Mutations in a nanobody directed at the toxin RelE

The target is the addiction module toxin RelE from Bacillales.

Target sequence: MSKQKYESEFHPKFFDTLDDATDHMTEEEFSMFYELFEHERKILEKNPYNNSRECKYGILREKGFRTMTFHSKLPKNGTGDMRIIFEVNEETKIVFYFAVGKRINERPRPADDIYSKAENMLKESQWNNN

Starting nanobody, numbered sequentially along its chain: QVQLVESGGGLVQAGDSLRLACAASGILFSIYSMGWFRQAPGKEREYIARIIRFPPYRYYADSVKGRYTISRDNAKNTAYLQMNSLKPEDTANYYCAASRKARGVTTAAAYDYWGQGTQVTVSS

Predicted starting complex, target first:
Amino acid sequence: MSKQKYESEFHPKFFDTLDDATDHMTEEEFSMFYELFEHERKILEKNPYNNSRECKYGILREKGFRTMTFHSKLPKNGTGDMRIIFEVNEETKIVFYFAVGKRINERPRPADDIYSKAENMLKESQWNNN
Amino acid sequence: QVQLVESGGGLVQAGDSLRLACAASGILFSIYSMGWFRQAPGKEREYIARIIRFPPYRYYADSVKGRYTISRDNAKNTAYLQMNSLKPEDTANYYCAASRKARGVTTAAAYDYWGQGTQVTVSS
């Protein structure tokens, strides 16, 4: 069975999460972030499963979302501070990017944490028009 | 210092095509979304089109859909607006603009930098 490269598509609200995560950055910081993000996106297009994991909890798990960790800047130190939240459509070979943002590993989980933002995006989609 | 310089305007006849260019300097072009606006005499500035910094999705106002195409060449730090099937009502001063934001921005207030404009006049 031949492996096929995946294409990228983006949820409209993905761009809101991207802007939220990057609005404070200088041009130099954003340029570095963009290069690191593009590197990860290209990896996901080749194999969306190798360097990512299934989301473990809540509505993101229930809906089958995956997450990938990456660093927003160089040099890379410790665990990456960023997450890409996405899903894969195997019928169309599309990696569908849902959200991107900073992981804030605090208790209770703050609203600005990327998983909180992604969960709220999903809840809004389920209950839209109401 | 940031500069956006439009070129390619001029006088054309109805039905003609024209290609505008917007050359950017003083910014990291690839990280800016680019937009085009126009302003006819006595009217408010009208959003026409934008191309997102990344991914480079293209969006158009209804008044120009199907006739205009926005594009960009990051290697040349230039955005383009291809205008086909021009009408006299397309006569206006055309401005390019740049924004750090990727979210859908159709108002002038969302753009950080502006060009001086290039005049397009379409005679019947």

Nothing here is measured in the laboratory: structures and outcomes alike are computed predictions.

Mutant 1. Per the model, Arg53→Pro in CDR2 probably enhances recognition of the target. The arginine forms a salt bridge with target Asp19 and lies against Phe30, whereas proline only grazes Tyr34. The contacts do not explain the gain, but proline may steady the loop, and binder Arg103 already offers Asp19 a positive partner. This mutant becomes the parent, the best design so far and the basis for further mutation.

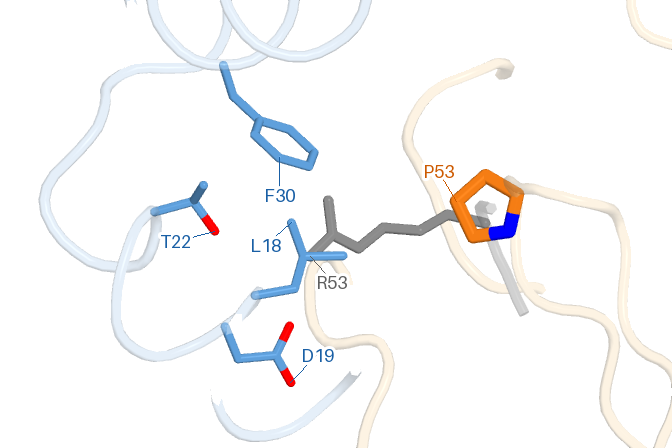
Arg53→Pro beside target Leu18, Asp19, Thr22 and Phe30, with the old side chain gray, the new one orange and target residues blue. These views use one predicted model apiece and draw its polar contacts as dashes; a bond that most other predictions lack is treated as absent in the text.

Mutant 2. With Tyr57→Asp in CDR2, predicted binding moves downward from the parent. The tyrosine rests against target Phe10 and Phe15 and makes a hydrogen bond to the Phe10 backbone. With aspartate, the model cannot place the binder reliably. A short, charged side chain is presumably a poor companion for these aromatic rings, and Tyr57 stays.

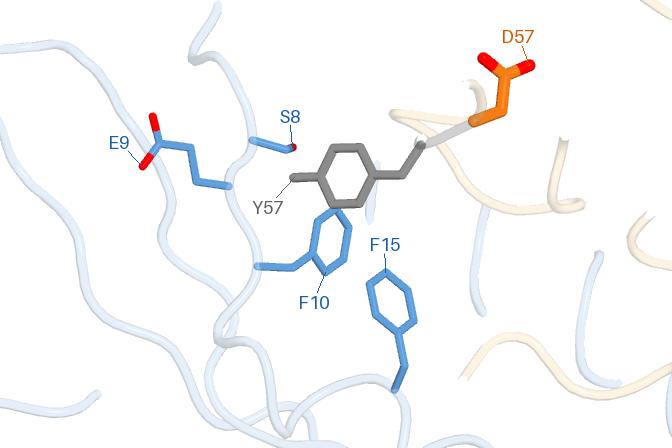
Tyr57→Asp with target Ser8, Glu9, Phe10 and Phe15.

Mutant 3. The binder bearing Ile31→Leu in CDR1 and Arg100→Lys in CDR3 is predicted to underperform the parent by a wide margin. Ile31 fits against target Glu27, Phe30 and Ser31, while Arg100 lies on Phe30 and hydrogen bonds to the Met25 backbone. The mutant has no dependable bound arrangement. Both changes look conservative, yet leucine branches differently and lysine lacks the flat guanidinium group. Either could be responsible, and neither is kept.

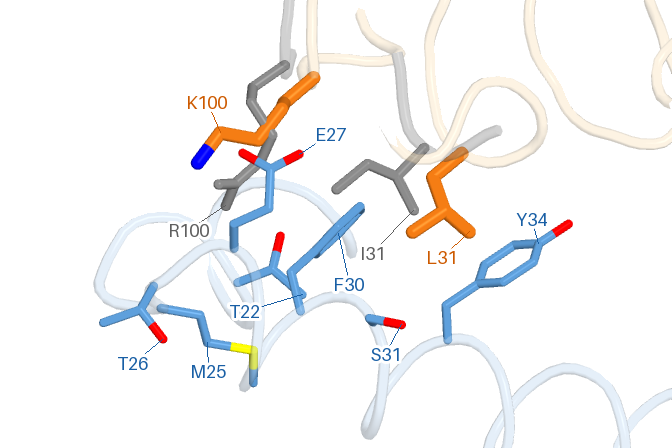
Ile31→Leu and Arg100→Lys with target Met25, Glu27, Phe30 and Ser31.

Mutant 4. The CDR2 pair Phe54→Leu and Pro55→Phe raises predicted affinity. Leu54 gives up the phenylalanine's contact with target Leu18 but stays against helical Tyr34, Phe37 and Glu38. Phe55 keeps the proline's contact with Phe10, on a target strand, and also reaches Arg41. An aromatic face suits both a neighboring ring and an arginine, which may account for the gain, although the two mutations are not tested separately. Both pass into the new parent.

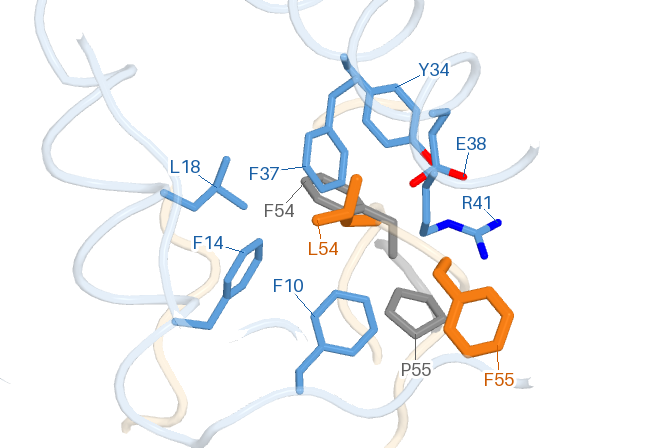
Phe54→Leu and Pro55→Phe among target Phe10, Leu18, Tyr34, Phe37, Glu38 and Arg41.

Mutant 5. Asp112→His in CDR3 neither helps nor hurts computed binding. Neither side chain makes lasting contact with the target, so removing this negative charge appears to matter little to the interface. The parent keeps Asp112.

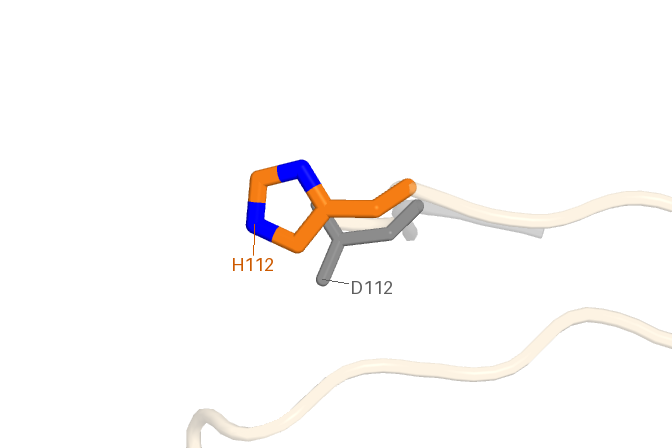
Asp112→His, with no target residue near enough to be drawn.

Mutant 6. Per the model, Ile52→Gln with Tyr57→His, both in CDR2, probably leaves recognition intact. Ile52 touches target Phe15, and Tyr57 touches Phe10 and Phe15; neither replacement holds a steady contact. Meanwhile, binder Phe55 gains target Ser8 and binder Pro56 settles against Phe10. These new contacts may offset the lost ones, suggesting that the loop can meet this surface in more than one way. The parent is unchanged.

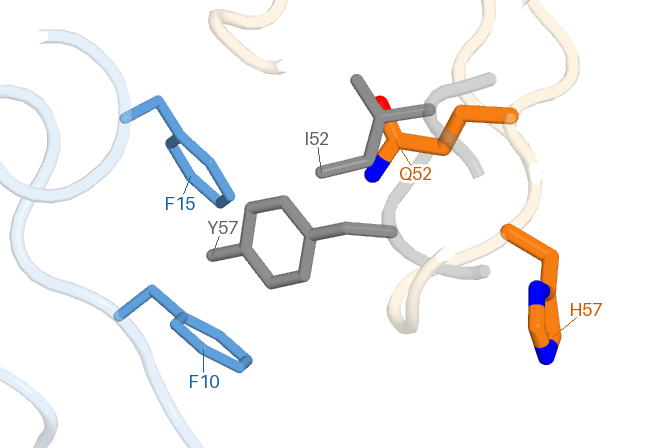
Ile52→Gln and Tyr57→His with target Phe10 and Phe15.

Mutant 7. After Ser33→Arg in CDR1, Tyr57→His and Arg100→Leu, modelled binding moves downward. Ser33 has no regular target partner, and Arg33 only brushes Leu18 and Asp19. His57 keeps target Phe10 but loses Phe15. Leu100 still covers Phe30, but its hydrocarbon side chain cannot reproduce the arginine's hydrogen bonds to the Thr22 and Met25 backbone. Elsewhere, binder Leu28 loses its backbone hydrogen bond to target Glu27, while binder Lys101 and Arg103 gain polar contacts with Asp23. The cost cannot be assigned to one mutation, and all three are dropped.

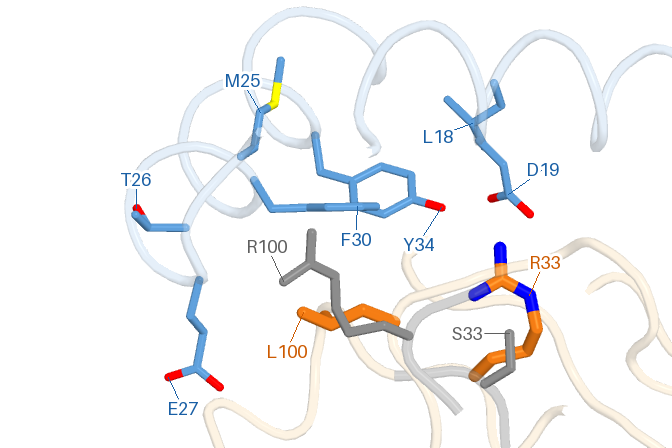
Ser33→Arg and Arg100→Leu with target Leu18, Asp19, Met25 and Phe30.

Mutant 8. The binder bearing Ala102→Tyr in CDR3 is expected to perform like the parent. Alanine touches target Phe15 and hydrogen bonds to Asp19 through its own backbone. Tyrosine preserves both interactions and extends to Leu18 and Phe30, but binder Arg103 loses its contact with Phe15. There is evidently room for a ring here, though filling it brings no net predicted benefit. Ala102 stays.

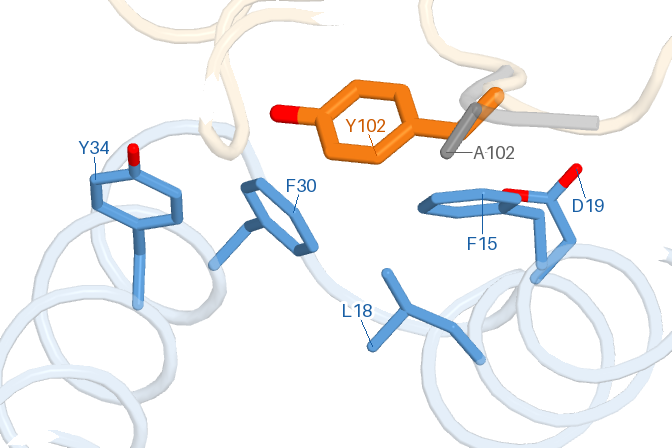
Ala102→Tyr with target Phe15, Leu18, Asp19 and Phe30.

Mutant 9. Arg100→Trp sharply lowers predicted affinity. The arginine lies across target Phe30 and bonds to the backbone of Thr22 and Met25, where a helix gives way to a loop. With tryptophan, the model finds no convincing placement for the binder. This single mutation shows that position 100 matters in its own right, probably because a rigid indole cannot match arginine's reach and spread of hydrogen bond donors. Arg100 is retained.

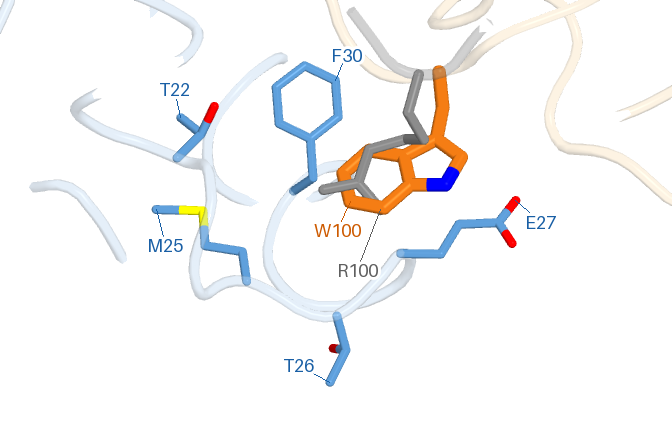
Arg100→Trp with target Thr22, Met25, Glu27 and Phe30.

Mutant 10. Phe55→Ile and Tyr59→Leu in CDR2, together with Arg100→Gln, hurt computed binding severely. In the parent, Phe55 meets target Phe10 and Arg41, Tyr59 skims Phe15, and Arg100 holds the Thr22 and Met25 backbone. The mutant's position is too uncertain for new contacts to be described. It lacks two aromatic rings, and glutamine is shorter than arginine and uncharged, so several losses may contribute. None of the mutations is adopted.

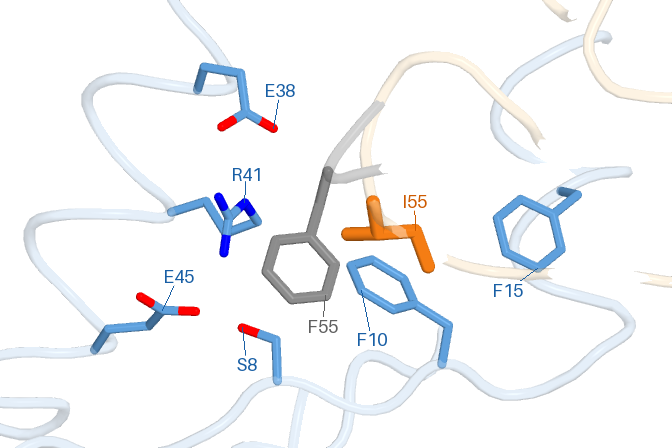
Phe55→Ile with target Phe10, Phe15, Glu38 and Arg41.

Mutant 11. Per the model, Ser33→Arg with Tyr57→His probably impairs recognition. Arg33 makes only glancing contact with target Leu18, His57 retains Phe10 alone, and binder Arg103 also slips off Phe15. This is mutant 7 with Arg100 intact, so that earlier decline need not depend on Leu100. Since His57 is tolerated in mutant 6, Arg33 is a suspect, although Gln52 may have compensated there. The parent stands.

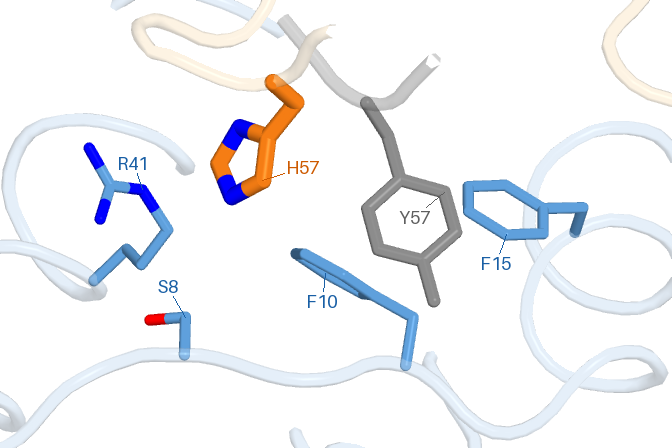
Tyr57→His with target Ser8, Phe10, Phe15 and Arg41.

Mutant 12. With Leu28→Tyr in CDR1 and Arg100→Ile, predicted binding moves downward. Leu28 lies against target Glu27 and hydrogen bonds to it through the binder backbone, whereas Tyr28 makes no stable contact. Ile100, like leucine before it, keeps target Phe30 but loses the bonds to Thr22 and Met25. Nonpolar contact seems to replace only part of the arginine's role, though the loss at Glu27 may matter as well. Neither mutation is carried forward.

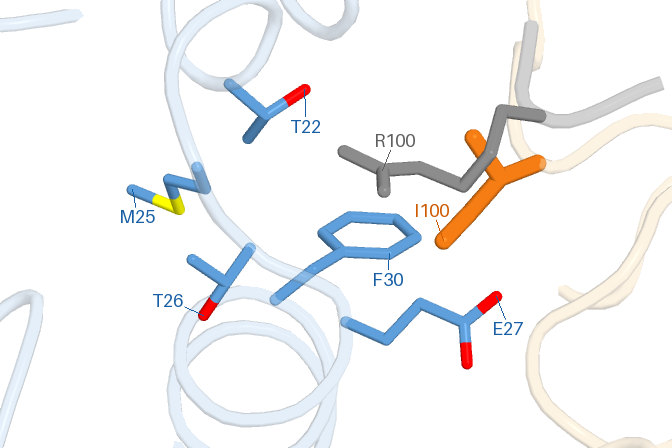
Arg100→Ile with target Thr22, Met25, Glu27 and Phe30.

Mutant 13. The binder bearing Phe55→Tyr is predicted to underperform the parent. The ring still meets target Phe10 but no longer lies against Arg41. The only chemical difference is a hydroxyl group, which may shift the ring or be costly to bury. An aromatic side chain alone is apparently not enough, and Phe55 stays.

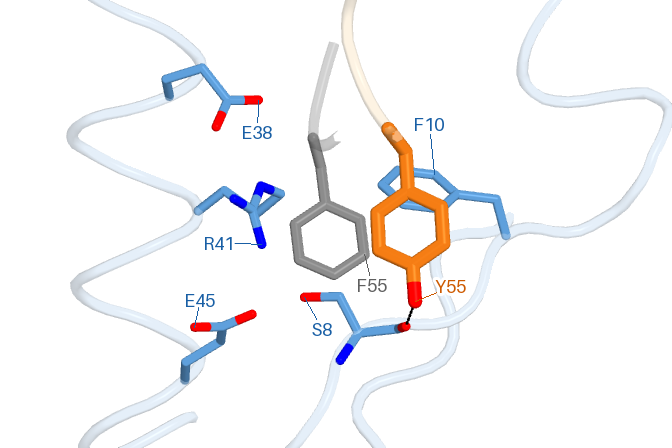
Phe55→Tyr with target Ser8, Phe10, Glu38 and Arg41.

Mutant 14. Ile52→Gln, combined with Thr106→Lys and Thr107→Asp in CDR3, raises predicted affinity. Position 52 loses target Phe15, and positions 106 and 107 have no steady target contact before or after. As in mutant 6, which shares Gln52, binder Phe55 gains target Ser8 and binder Pro56 gains Phe10. Binder Tyr57 leaves Phe15 and now hydrogen bonds to target Glu38 and Arg41, while binder Lys101 loses its salt bridge to Asp23. The benefit seems indirect, perhaps a reseating of CDR2, and no one mutation can be credited. All three enter the new parent.

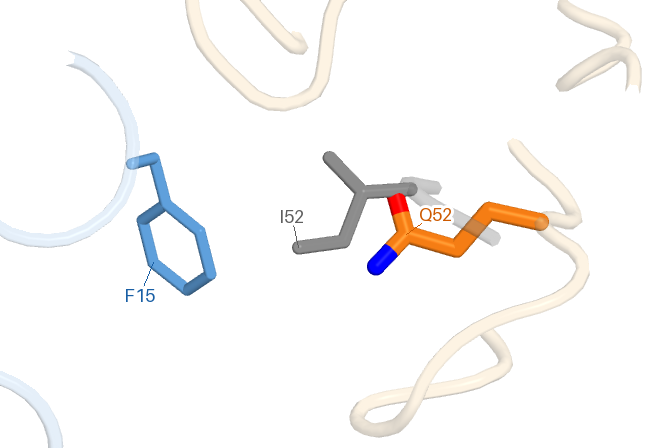
Ile52→Gln beside target Phe15.

Mutant 15. Ser33→Arg, Pro56→Glu and Tyr57→His together hurt modelled binding badly. Arg33 scarcely reaches target Asp19, Glu56 gives up the proline's contact with Phe10, and His57 exchanges the hydrogen bonds to Glu38 and Arg41 for contact with Phe15. The rest of CDR2 shifts too: Leu54 gains target Leu18, Phe55 trades Ser8 for Phe15 and Phe37, and Pro53 leaves Tyr34. These new nonpolar contacts apparently cannot make up for the parent's arrangement, and the mutant is set aside.

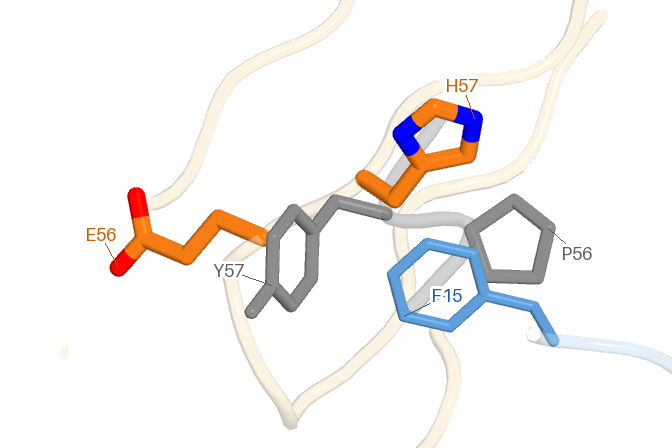
Pro56→Glu and Tyr57→His near target Phe15, with the old binder laid onto the new pose.

Mutant 16. Per the model, Ser33→Arg, Tyr57→His and the CDR3 mutation Ala108→Leu probably impair recognition greatly. None of the new side chains engages the target consistently. The hydrogen bonds from Tyr57 to target Glu38 and Arg41 disappear, although binder Lys101 recovers its salt bridge to Asp23. Histidine may be too short to stand in for the tyrosine hydroxyl in this parent, but its effect is not separated from the others. None is kept.

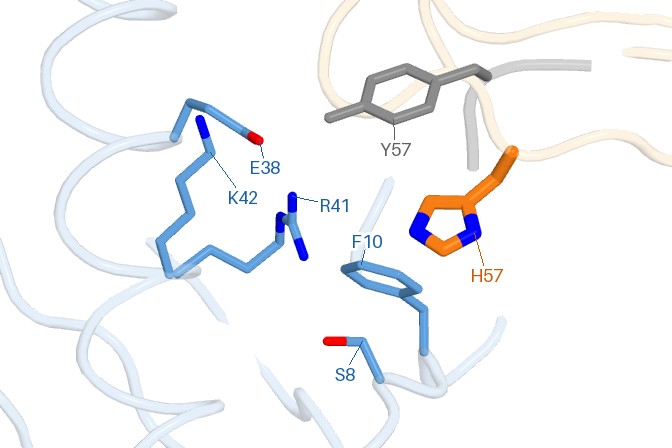
Tyr57→His with target Phe10, Glu38, Arg41 and Lys42.

Mutant 17. After Gly104→Arg in CDR3, predicted binding moves steeply downward. Neither residue holds a target contact, yet CDR2 rearranges. Binder Gln52 and Tyr57 move onto target Phe15, and Tyr57 onto Phe10 as well, while binder Pro53, Phe55 and Pro56 lose Tyr34, Ser8 and Phe10, respectively. Glycine may permit a backbone shape beside Arg103 that arginine disfavors, with consequences across the interface. Gly104 stays.

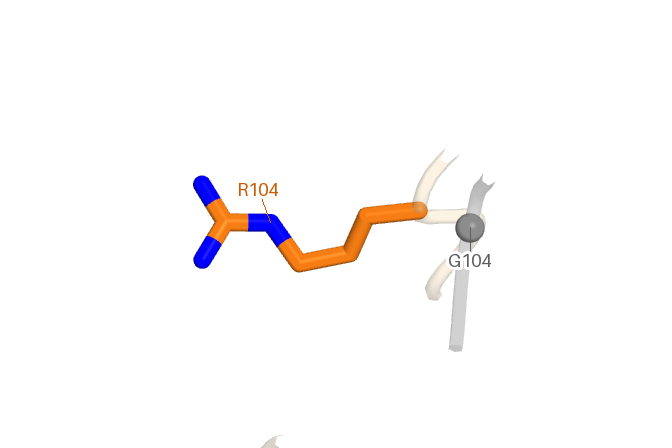
Gly104→Arg, with no target residue close enough to be drawn.

The best design overall is mutant 14, which carries Ile52→Gln, Arg53→Pro, Phe54→Leu, Pro55→Phe, Thr106→Lys and Thr107→Asp. It is predicted to bind far better than the starting nanobody, with moderate confidence in the modelled interface.

Final sequence: QVQLVESGGGLVQAGDSLRLACAASGILFSIYSMGWFRQAPGKEREYIARIQPLFPYRYYADSVKGRYTISRDNAKNTAYLQMNSLKPEDTANYYCAASRKARGVKDAAAYDYWGQGTQVTVSS

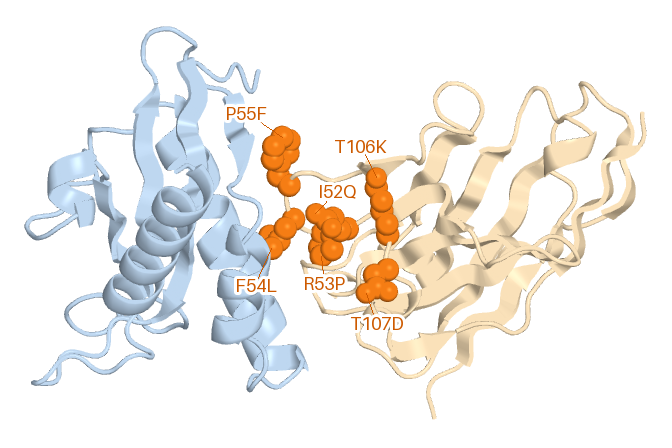
The whole final complex, with the target pale blue, the binder pale orange and side chains that differ from the start as orange spheres.

Against this target, the predictions favor a largely nonpolar CDR2 spanning the helix at Tyr34, Phe37 and Glu38 and the strand at Ser8 and Phe10. In the binder, this means proline at 53 and 56, leucine at 54, and phenylalanine at 55 reaching both target Phe10 and Arg41. Tyrosine at 57 adds hydrogen bonds to target Glu38 and Arg41.

In CDR3, the predictions favor arginine at 100, covering target Phe30 and bonding to the Met25 backbone; every mutant that replaces it fares worse, though only tryptophan is tested alone. Binder Lys101 and Arg103 face the acidic helix, with Arg103 forming salt bridges to target Asp16 and Asp19. Position 102 bonds to Asp19 through its backbone and accepts alanine or tyrosine. In CDR1, nonpolar Leu28 and Ile31 and the hydrogen bonding Tyr32 gather around target Glu27.

The predictions argue against tyrosine at binder position 55, aspartate at 57, tryptophan at 100, arginine at 104, and the pairing of Arg33 with His57. They also caution against judging a mutation by its own contacts: a residue that touches more of the target may add nothing, and one that never touches it may still shape the fit.